A nanobody against bacterial GMP synthase

The starting design is a 115-residue nanobody that sits mainly against a helical stretch of bacterial GMP synthase, using all three CDRs and a little framework. Structures and binding effects alike are computed in silico, not measured.

Target sequence: MRIGILQCDHVRTELQPKFGDYPQMFATMIHNQNPQHDLLNFAACDSELPDQTDLCEAYILTGSASSVYEDLQWIRDLESFVRSLHQQLIPTVGICFGHQLLAKALGGETMKSPKGWGVGIANHRVVANQDWMVPQVNEAKVLVSHQDQVTKLPAQARRILESEFCPNAMFQLGEHIIGCQGHPEFVPEYSHALMEMRKGRMPENVRQAGIDSLTKNTELGPLPLWIENFLKSHQKS

Starting nanobody: QVQLQESGGGLVQAGGSLRLSCAVSGITVSTAILYWYRQAPGKQRELVAIIFIGGQPNYADSAKGRFTISRDNTKNTVYLQMDNLKPEDTAVYYCNALGGTGNYWGQGTQVTVSS

Modelled complex:
Amino acid sequence: MRIGILQCDHVRTELQPKFGDYPQMFATMIHNQNPQHDLLNFAACDSELPDQTDLCEAYILTGSASSVYEDLQWIRDLESFVRSLHQQLIPTVGICFGHQLLAKALGGETMKSPKGWGVGIANHRVVANQDWMVPQVNEAKVLVSHQDQVTKLPAQARRILESEFCPNAMFQLGEHIIGCQGHPEFVPEYSHALMEMRKGRMPENVRQAGIDSLTKNTELGPLPLWIENFLKSHQKS
Amino acid sequence: QVQLQESGGGLVQAGGSLRLSCAVSGITVSTAILYWYRQAPGKQRELVAIIFIGGQPNYADSAKGRFTISRDNTKNTVYLQMDNLKPEDTAVYYCNALGGTGNYWGQGTQVTVSS
């Protein structure tokens, strides 16, 4: 399957030598599950979008330090592109910022959360099962790093994952759109590095709890495989 | 400028072995995902092997168990060890690097496996 990565930011230059930029993180997640996917990168944050929506068979939106409600031209252009993807029923996956942008562009709401930062490993209840959610689990642990949350889902969207901290942690709209607040493309070492760089930007107890959550005994949920199964379910022979 | 230079191709009898090398300049191989692709005449380019930034490999089904991808960070070089070669492995082999936001390709090296 040809998949377009809509890059919405860059990994900090100090971290790129060890962890790569978003294209490498997403390629690692995707190709570890299925090395047959053909990946094209579009730096949406630098105003690069495909000329036509059907250039790729599916799209994935990355995270960003930007907020979806900022008055930036590249965000408005990306919202318009996402609405066209939805109109044409093109499979689309949104991660973190991308999850929030999908929700906002399609009739939902995203806001800075009064609950503050979500960091480290967060546990979620599965509240709806879809055919692509194999293996089936009752709970899923995901690495998270966000201040904003989706506060209202688009009409007809179905909540998939929830927690008390983040009620709309994952959703599906139609058969062709999924959004996830967490980062299946992160590794624990990257999350640790981010929390170290953000010392003083969040309450110390929140930061330290996030760091402490990164234990060797924590198994992350099957979101990379779920995303693969979702994409594969839309693949034409 | 980023440059990828493949070497080590050639003619080999079926059941033989070859080691391909990809010398990389302009980027550091430890900060990129490295791929080997191949293209037989009249066919689409296909993936052979991946080595991720963390050093773990992944393989296409046609290569699994016979081919080994590796890298040497001190020489900034990626390798493809090909064992038990078959006539079906005859192709031009390409090194590919996804580094930063760039996607870089080598010019390819011919591998020909005679029966």

Numbering runs sequentially along each chain and follows no antibody scheme. In the binder's CDR1, Thr31 rests on target Pro17, Ile33 lies against target Gln24 and Ala27, and Tyr35 both packs against and hydrogen-bonds to target His31. In CDR2, Phe52 covers target Thr28, His31 and Asn32, while Ile53 meets target Gln24. The CDR3 residues Leu98 and Gly100 form backbone hydrogen bonds to that same glutamine, and framework Leu47 contacts Pro35 in a target loop. This design is the first lead, and all substitutions are in the binder.

Variant 1. If p.Phe52Trp, p.Ile53Glu and p.Gly100Val are tested together, they should come out far behind the current lead. No reliable pose emerges. Tryptophan adds bulk over target Thr28, His31 and Asn32, glutamate puts a charge where isoleucine meets target Gln24, and valine restricts a CDR3 backbone that bonds to Gln24. Any of these could be responsible.

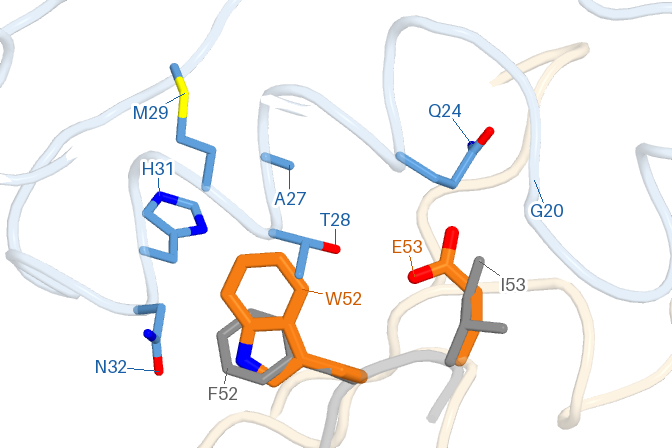
Substitutions p.Phe52Trp and p.Ile53Glu, overlaid on the earlier pose near target Gln24, Thr28, His31 and Asn32, with old side chains gray, new ones orange and target residues blue. In every panel, a dashed line is a polar contact in that particular model; a bond that most other predictions lack is treated as absent in the text.

Variant 2. For p.Phe52Glu, p.Tyr59Asn and p.Gly99Ala, predicted binding deteriorates sharply relative to the current lead. The binder's placement becomes uncertain. In the lead, Tyr59 of CDR2 has no stable contact and Gly99 of CDR3 only grazes target Gln24. Replacing the Phe52 ring with a carboxylate is the most direct interface change, though its effect is not isolated.

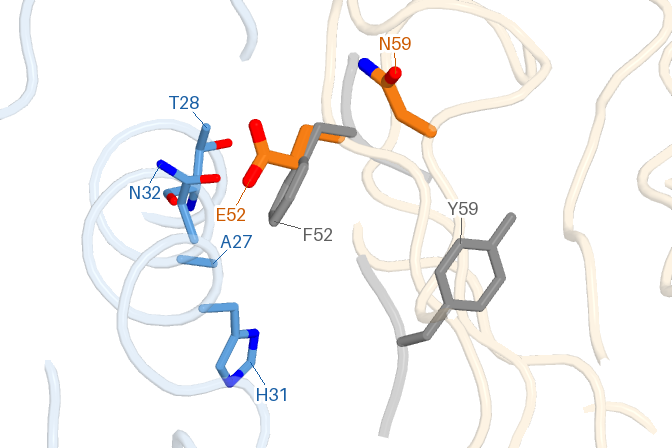
Substitutions p.Phe52Glu and p.Tyr59Asn, overlaid on the earlier pose near target Ala27, Thr28, His31 and Asn32.

Variant 3. Carrying p.Gly99Asn alone, the binder is predicted to bind far worse than the current lead. It has no dependable pose, which the glycine's marginal contact with target Gln24 does not explain. Asparagine may disturb the loop between binder Leu98 and Gly100, both of which bond to Gln24.

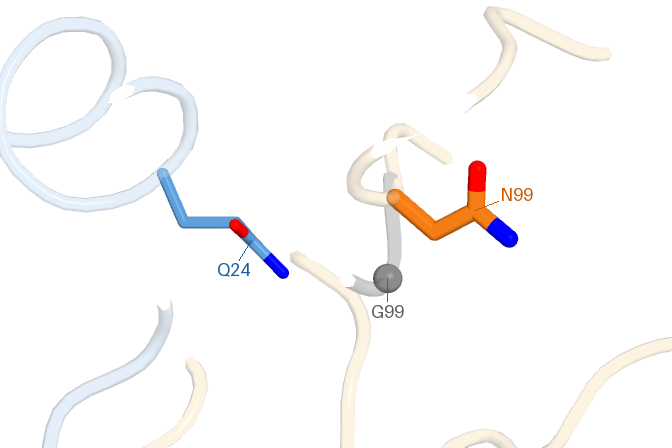
Substitution p.Gly99Asn beside target Gln24.

Variant 4. The combination of p.Tyr35His, p.Leu98Asn and p.Gly99Val should fall far behind the current lead. The complex cannot be modelled with confidence. Histidine is shorter than tyrosine and may not reach target His31 in the same way, while the other substitutions alter the polarity and flexibility of CDR3 beside target Gln24. Their effects cannot be separated.

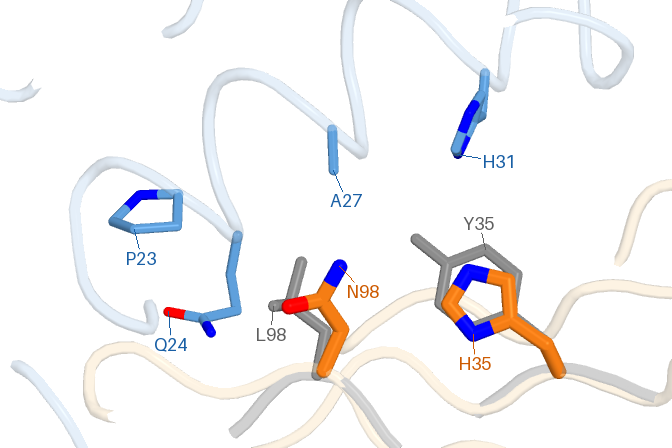
Substitutions p.Leu98Asn and p.Tyr35His, overlaid on the earlier pose near target Pro23, Gln24, Ala27 and His31.

Variant 5. With p.Ala32Ser, predicted binding stays about the same as in the current lead. Neither residue makes a lasting target contact from this CDR1 position, so the added hydroxyl apparently has little to gain or disrupt. The substitution is not kept.

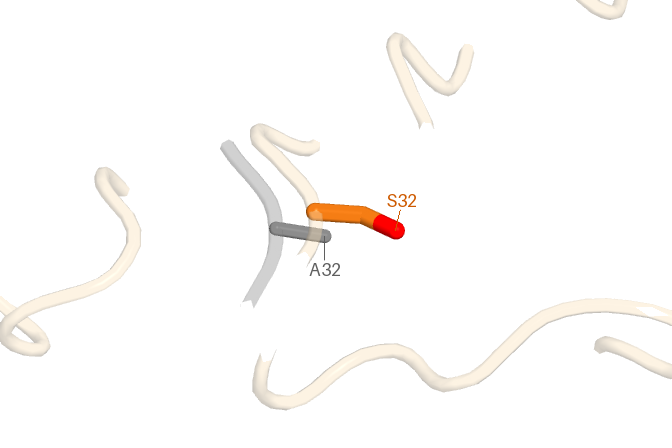
Substitution p.Ala32Ser, with no target residue close enough to be drawn.

Variant 6. Carrying p.Leu34Met, p.Phe52His and p.Thr101Ser, the binder is predicted to bind far better than the current lead. His52 gives up the phenylalanine's packing on target His31 and Asn32, but still lies against Thr28 and now hydrogen-bonds to it, as a polar ring can with a hydroxyl-bearing residue. In CDR3, Thr101 only brushes target Gln7, His10, Asp21 and Asn41, whereas the smaller Ser101 forms a hydrogen bond to Gln7 and a backbone hydrogen bond to Asn41, both on strands. CDR1 position 34 has no stable contact before or after. The new bonds plausibly explain the gain, but no single substitution can be credited. All three enter the new lead.

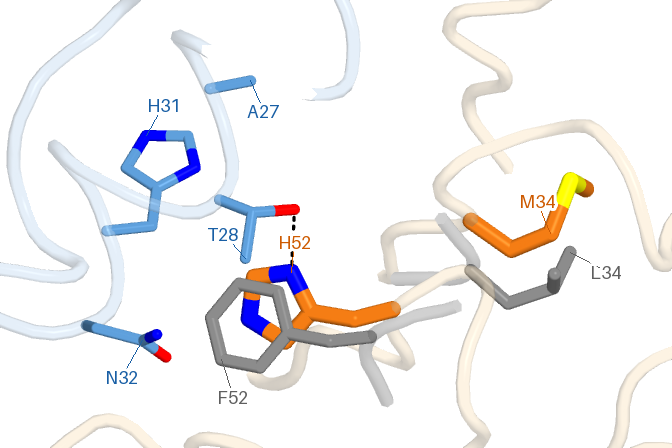
Substitutions p.Phe52His and p.Leu34Met, with target Ala27, Thr28, His31 and Asn32.

Variant 7. Tested together, p.Thr31Ile, p.Gly99Phe and p.Gly102Lys should come out ahead of the current lead. Ile31 keeps the contact with target Pro17 and offers its ring a more hydrophobic partner. Phe99, like the glycine, hardly meets target Gln24, and CDR3 position 102 remains without a stable contact. Binder Leu98, however, now packs against Gln24, suggesting that the loop seats more closely. Position 99 evidently need not be glycine, at least in this setting. This variant becomes the lead.

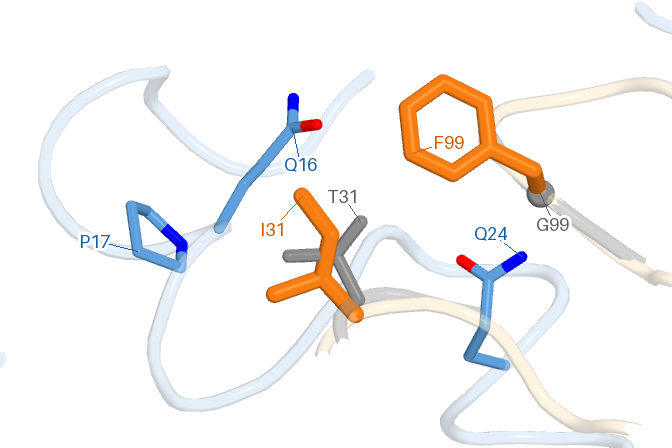
Substitutions p.Thr31Ile and p.Gly99Phe, with target Gln16, Pro17 and Gln24.

Variant 8. For p.Ile33Val, p.Tyr59Asp and p.Lys102Arg, predicted binding drops steeply relative to the current lead. No pose is well supported. Valine shortens the side chain lying against target Gln24 and Ala27, and aspartate introduces a charge where the tyrosine skims target Pro35. Arginine preserves the charge at a position with no stable contact, making the first two the likelier causes.

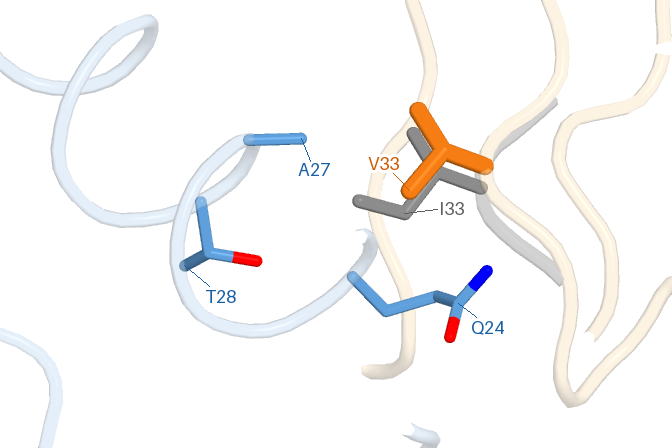
Substitution p.Ile33Val beside target Gln24, Ala27 and Thr28.

Variant 9. Carrying p.Ile31Gln, p.Lys102Val and p.Asn103Thr, the binder is predicted to bind worse than the current lead. Gln31 still rests on target Pro17, though a polar amide may suit that ring less well. Position 102 again has no stable contact, and Thr103 in CDR3 loses the asparagine's faint touch on target Leu39. The unchanged binder Ile33 also loses its packing on target Ala27, so a small shift in seating may contribute.

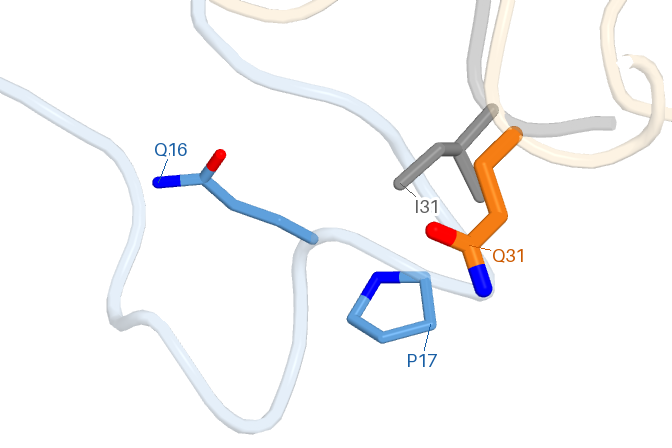
Substitution p.Ile31Gln beside target Gln16 and Pro17.

Variant 10. If p.Tyr35Phe, p.Ile50Leu and p.Leu98Tyr are tested, they should trail the current lead by a wide margin. The docking is left unresolved. Phenylalanine lacks the hydroxyl available for bonding to target His31. Leucine reshapes CDR2 position 50, which in the lead packs against target His31 and Pro35. Tyrosine puts a large ring where Leu98 fits against target Pro23 and Gln24. Each alters an established contact, so the cause is ambiguous.

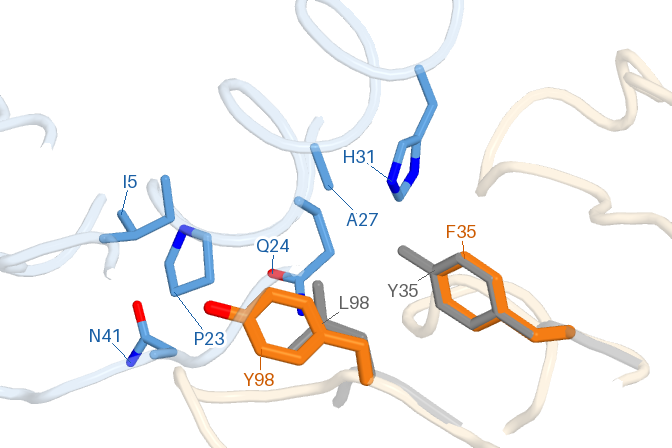
Substitutions p.Leu98Tyr and p.Tyr35Phe, overlaid on the earlier pose near target Pro23, Gln24, Ala27 and His31.

Variant 11. With p.Ile33Thr, p.Ile50Leu and p.Ser101Lys, predicted binding deteriorates greatly against the current lead. There is no trustworthy pose. Threonine offers a smaller, more polar surface to target Gln24 and Ala27, and leucine again changes the branching next to target His31 and Pro35. A long, charged lysine may not fit where serine bonds to target Gln7 and Asn41, although this is not tested alone.

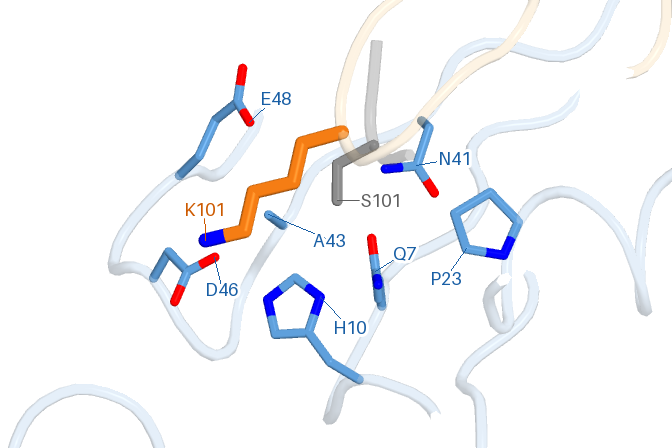
Substitution p.Ser101Lys, overlaid on the earlier pose near target Gln7, His10, Asn41, Asp46 and Glu48.

Variant 12. Carrying p.Ile50Thr, p.Leu98Ala and p.Gly100Tyr, the binder is expected to bind much worse than the current lead. Its position on the target is again uncertain. The first two substitutions trim hydrophobic side chains that meet target His31 and Pro35, and Pro23 and Gln24, respectively. The third adds a ring where the glycine backbone bonds to Gln24. Lost packing and crowding are both plausible.

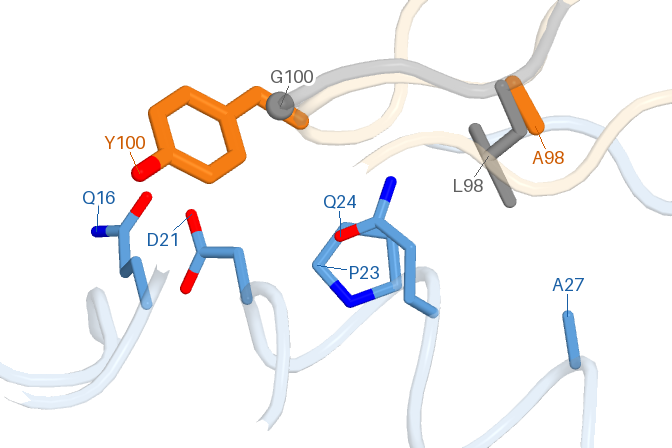
Substitutions p.Gly100Tyr and p.Leu98Ala, overlaid on the earlier pose near target Asp21, Pro23, Gln24 and Ala27.

Variant 13. Tested alone, p.Leu98Val should come out far behind the current lead. It too lacks a reliable pose. Valine is hydrophobic and has the same backbone groups as leucine, but is shorter and branches closer to the main chain. The inference is that leucine's particular shape supports the packing on target Pro23 and Gln24 and the backbone bond to Gln24. This also fits the variants carrying asparagine, tyrosine or alanine here.

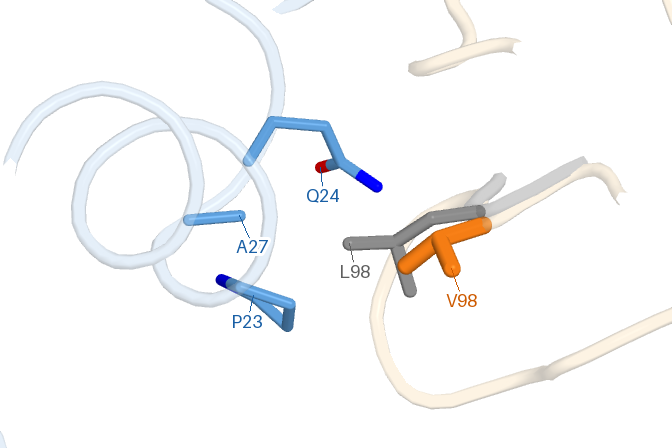
Substitution p.Leu98Val, overlaid on the earlier pose near target Pro23, Gln24 and Ala27.

Variant 14. For p.Ile31Leu, p.Phe99Glu and p.Asn103Asp, predicted binding falls far below that of the current lead. No convincing complex forms in the model. Leucine keeps a hydrophobic side chain at the position facing target Pro17, while the other substitutions add negative charge to CDR3 at sites that only graze target Gln24 and Leu39. Those contacts do not explain so large a loss, though the charge may unsettle the loop.

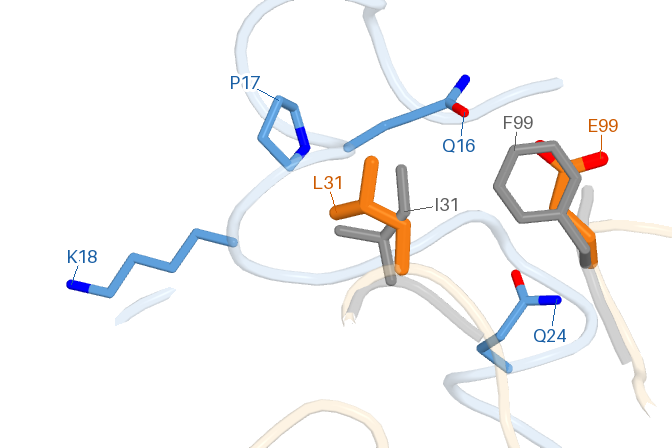
Substitutions p.Ile31Leu and p.Phe99Glu, overlaid on the earlier pose near target Gln16, Pro17, Lys18 and Gln24.

Variant 15. Carrying p.Pro57Thr, the binder is predicted to bind better than the current lead. Neither residue has a stable target contact, but neighbouring binder Gln56 gains a hydrogen bond to target Asn32. Removing proline's backbone constraint probably lets CDR2 adjust enough to make that bond. The substitution is kept.

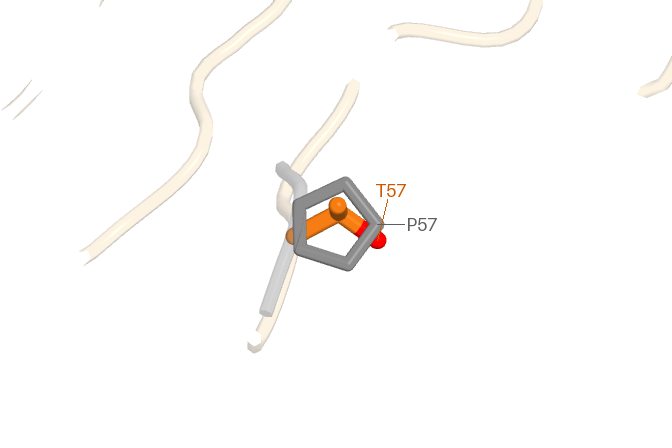
Substitution p.Pro57Thr, with no target residue close enough to be drawn.

Variant 15 is the best design overall, with a confidently modelled interface and predicted binding far better than the start. It carries p.Thr31Ile, p.Leu34Met, p.Phe52His, p.Pro57Thr, p.Gly99Phe, p.Thr101Ser and p.Gly102Lys.

Final nanobody: QVQLQESGGGLVQAGGSLRLSCAVSGITVSIAIMYWYRQAPGKQRELVAIIHIGGQTNYADSAKGRFTISRDNTKNTVYLQMDNLKPEDTAVYYCNALFGSKNYWGQGTQVTVSS

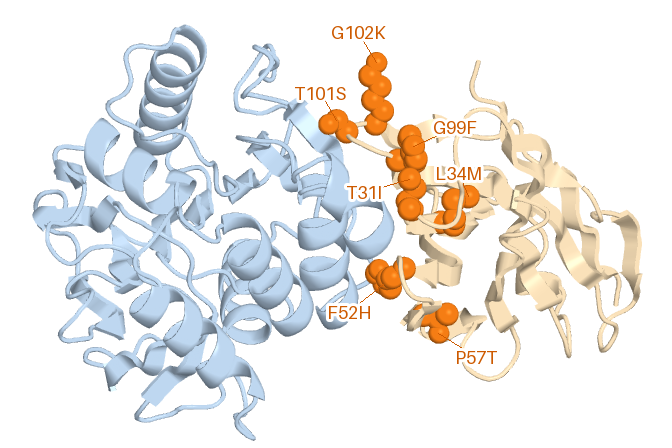
The whole final complex, with the target pale blue, the binder pale orange and side chains that differ from the start as orange spheres.

The predictions favor a binder that fits closely around target Gln24, with Ile33, Ile53 and Leu98 packing against it and Leu98 and Gly100 bonding to it through the backbone. Leucine at 98 has the most direct support. Further packing comes from binder Ile31 on target Pro17, Ile50 on target His31 and Pro35, and Leu47 and Asn58 on target Pro35.

Around that packing, the predictions favor uncharged hydrogen-bonding side chains on the binder: Tyr35 for target His31, His52 for target Thr28, Gln56 for target Asn32, and a small Ser101 for target Gln7 and Asn41. Threonine is preferred to proline at binder position 57.

Valine at binder position 98 is best avoided, as is asparagine at 99, judging by the starting design. With less certainty, since the substitutions come in groups, the predictions also disfavor shortening or reshaping Ile33 and Ile50, replacing Tyr35, adding a side chain at Gly100, placing lysine at 101, and introducing acidic residues into CDR2 or CDR3.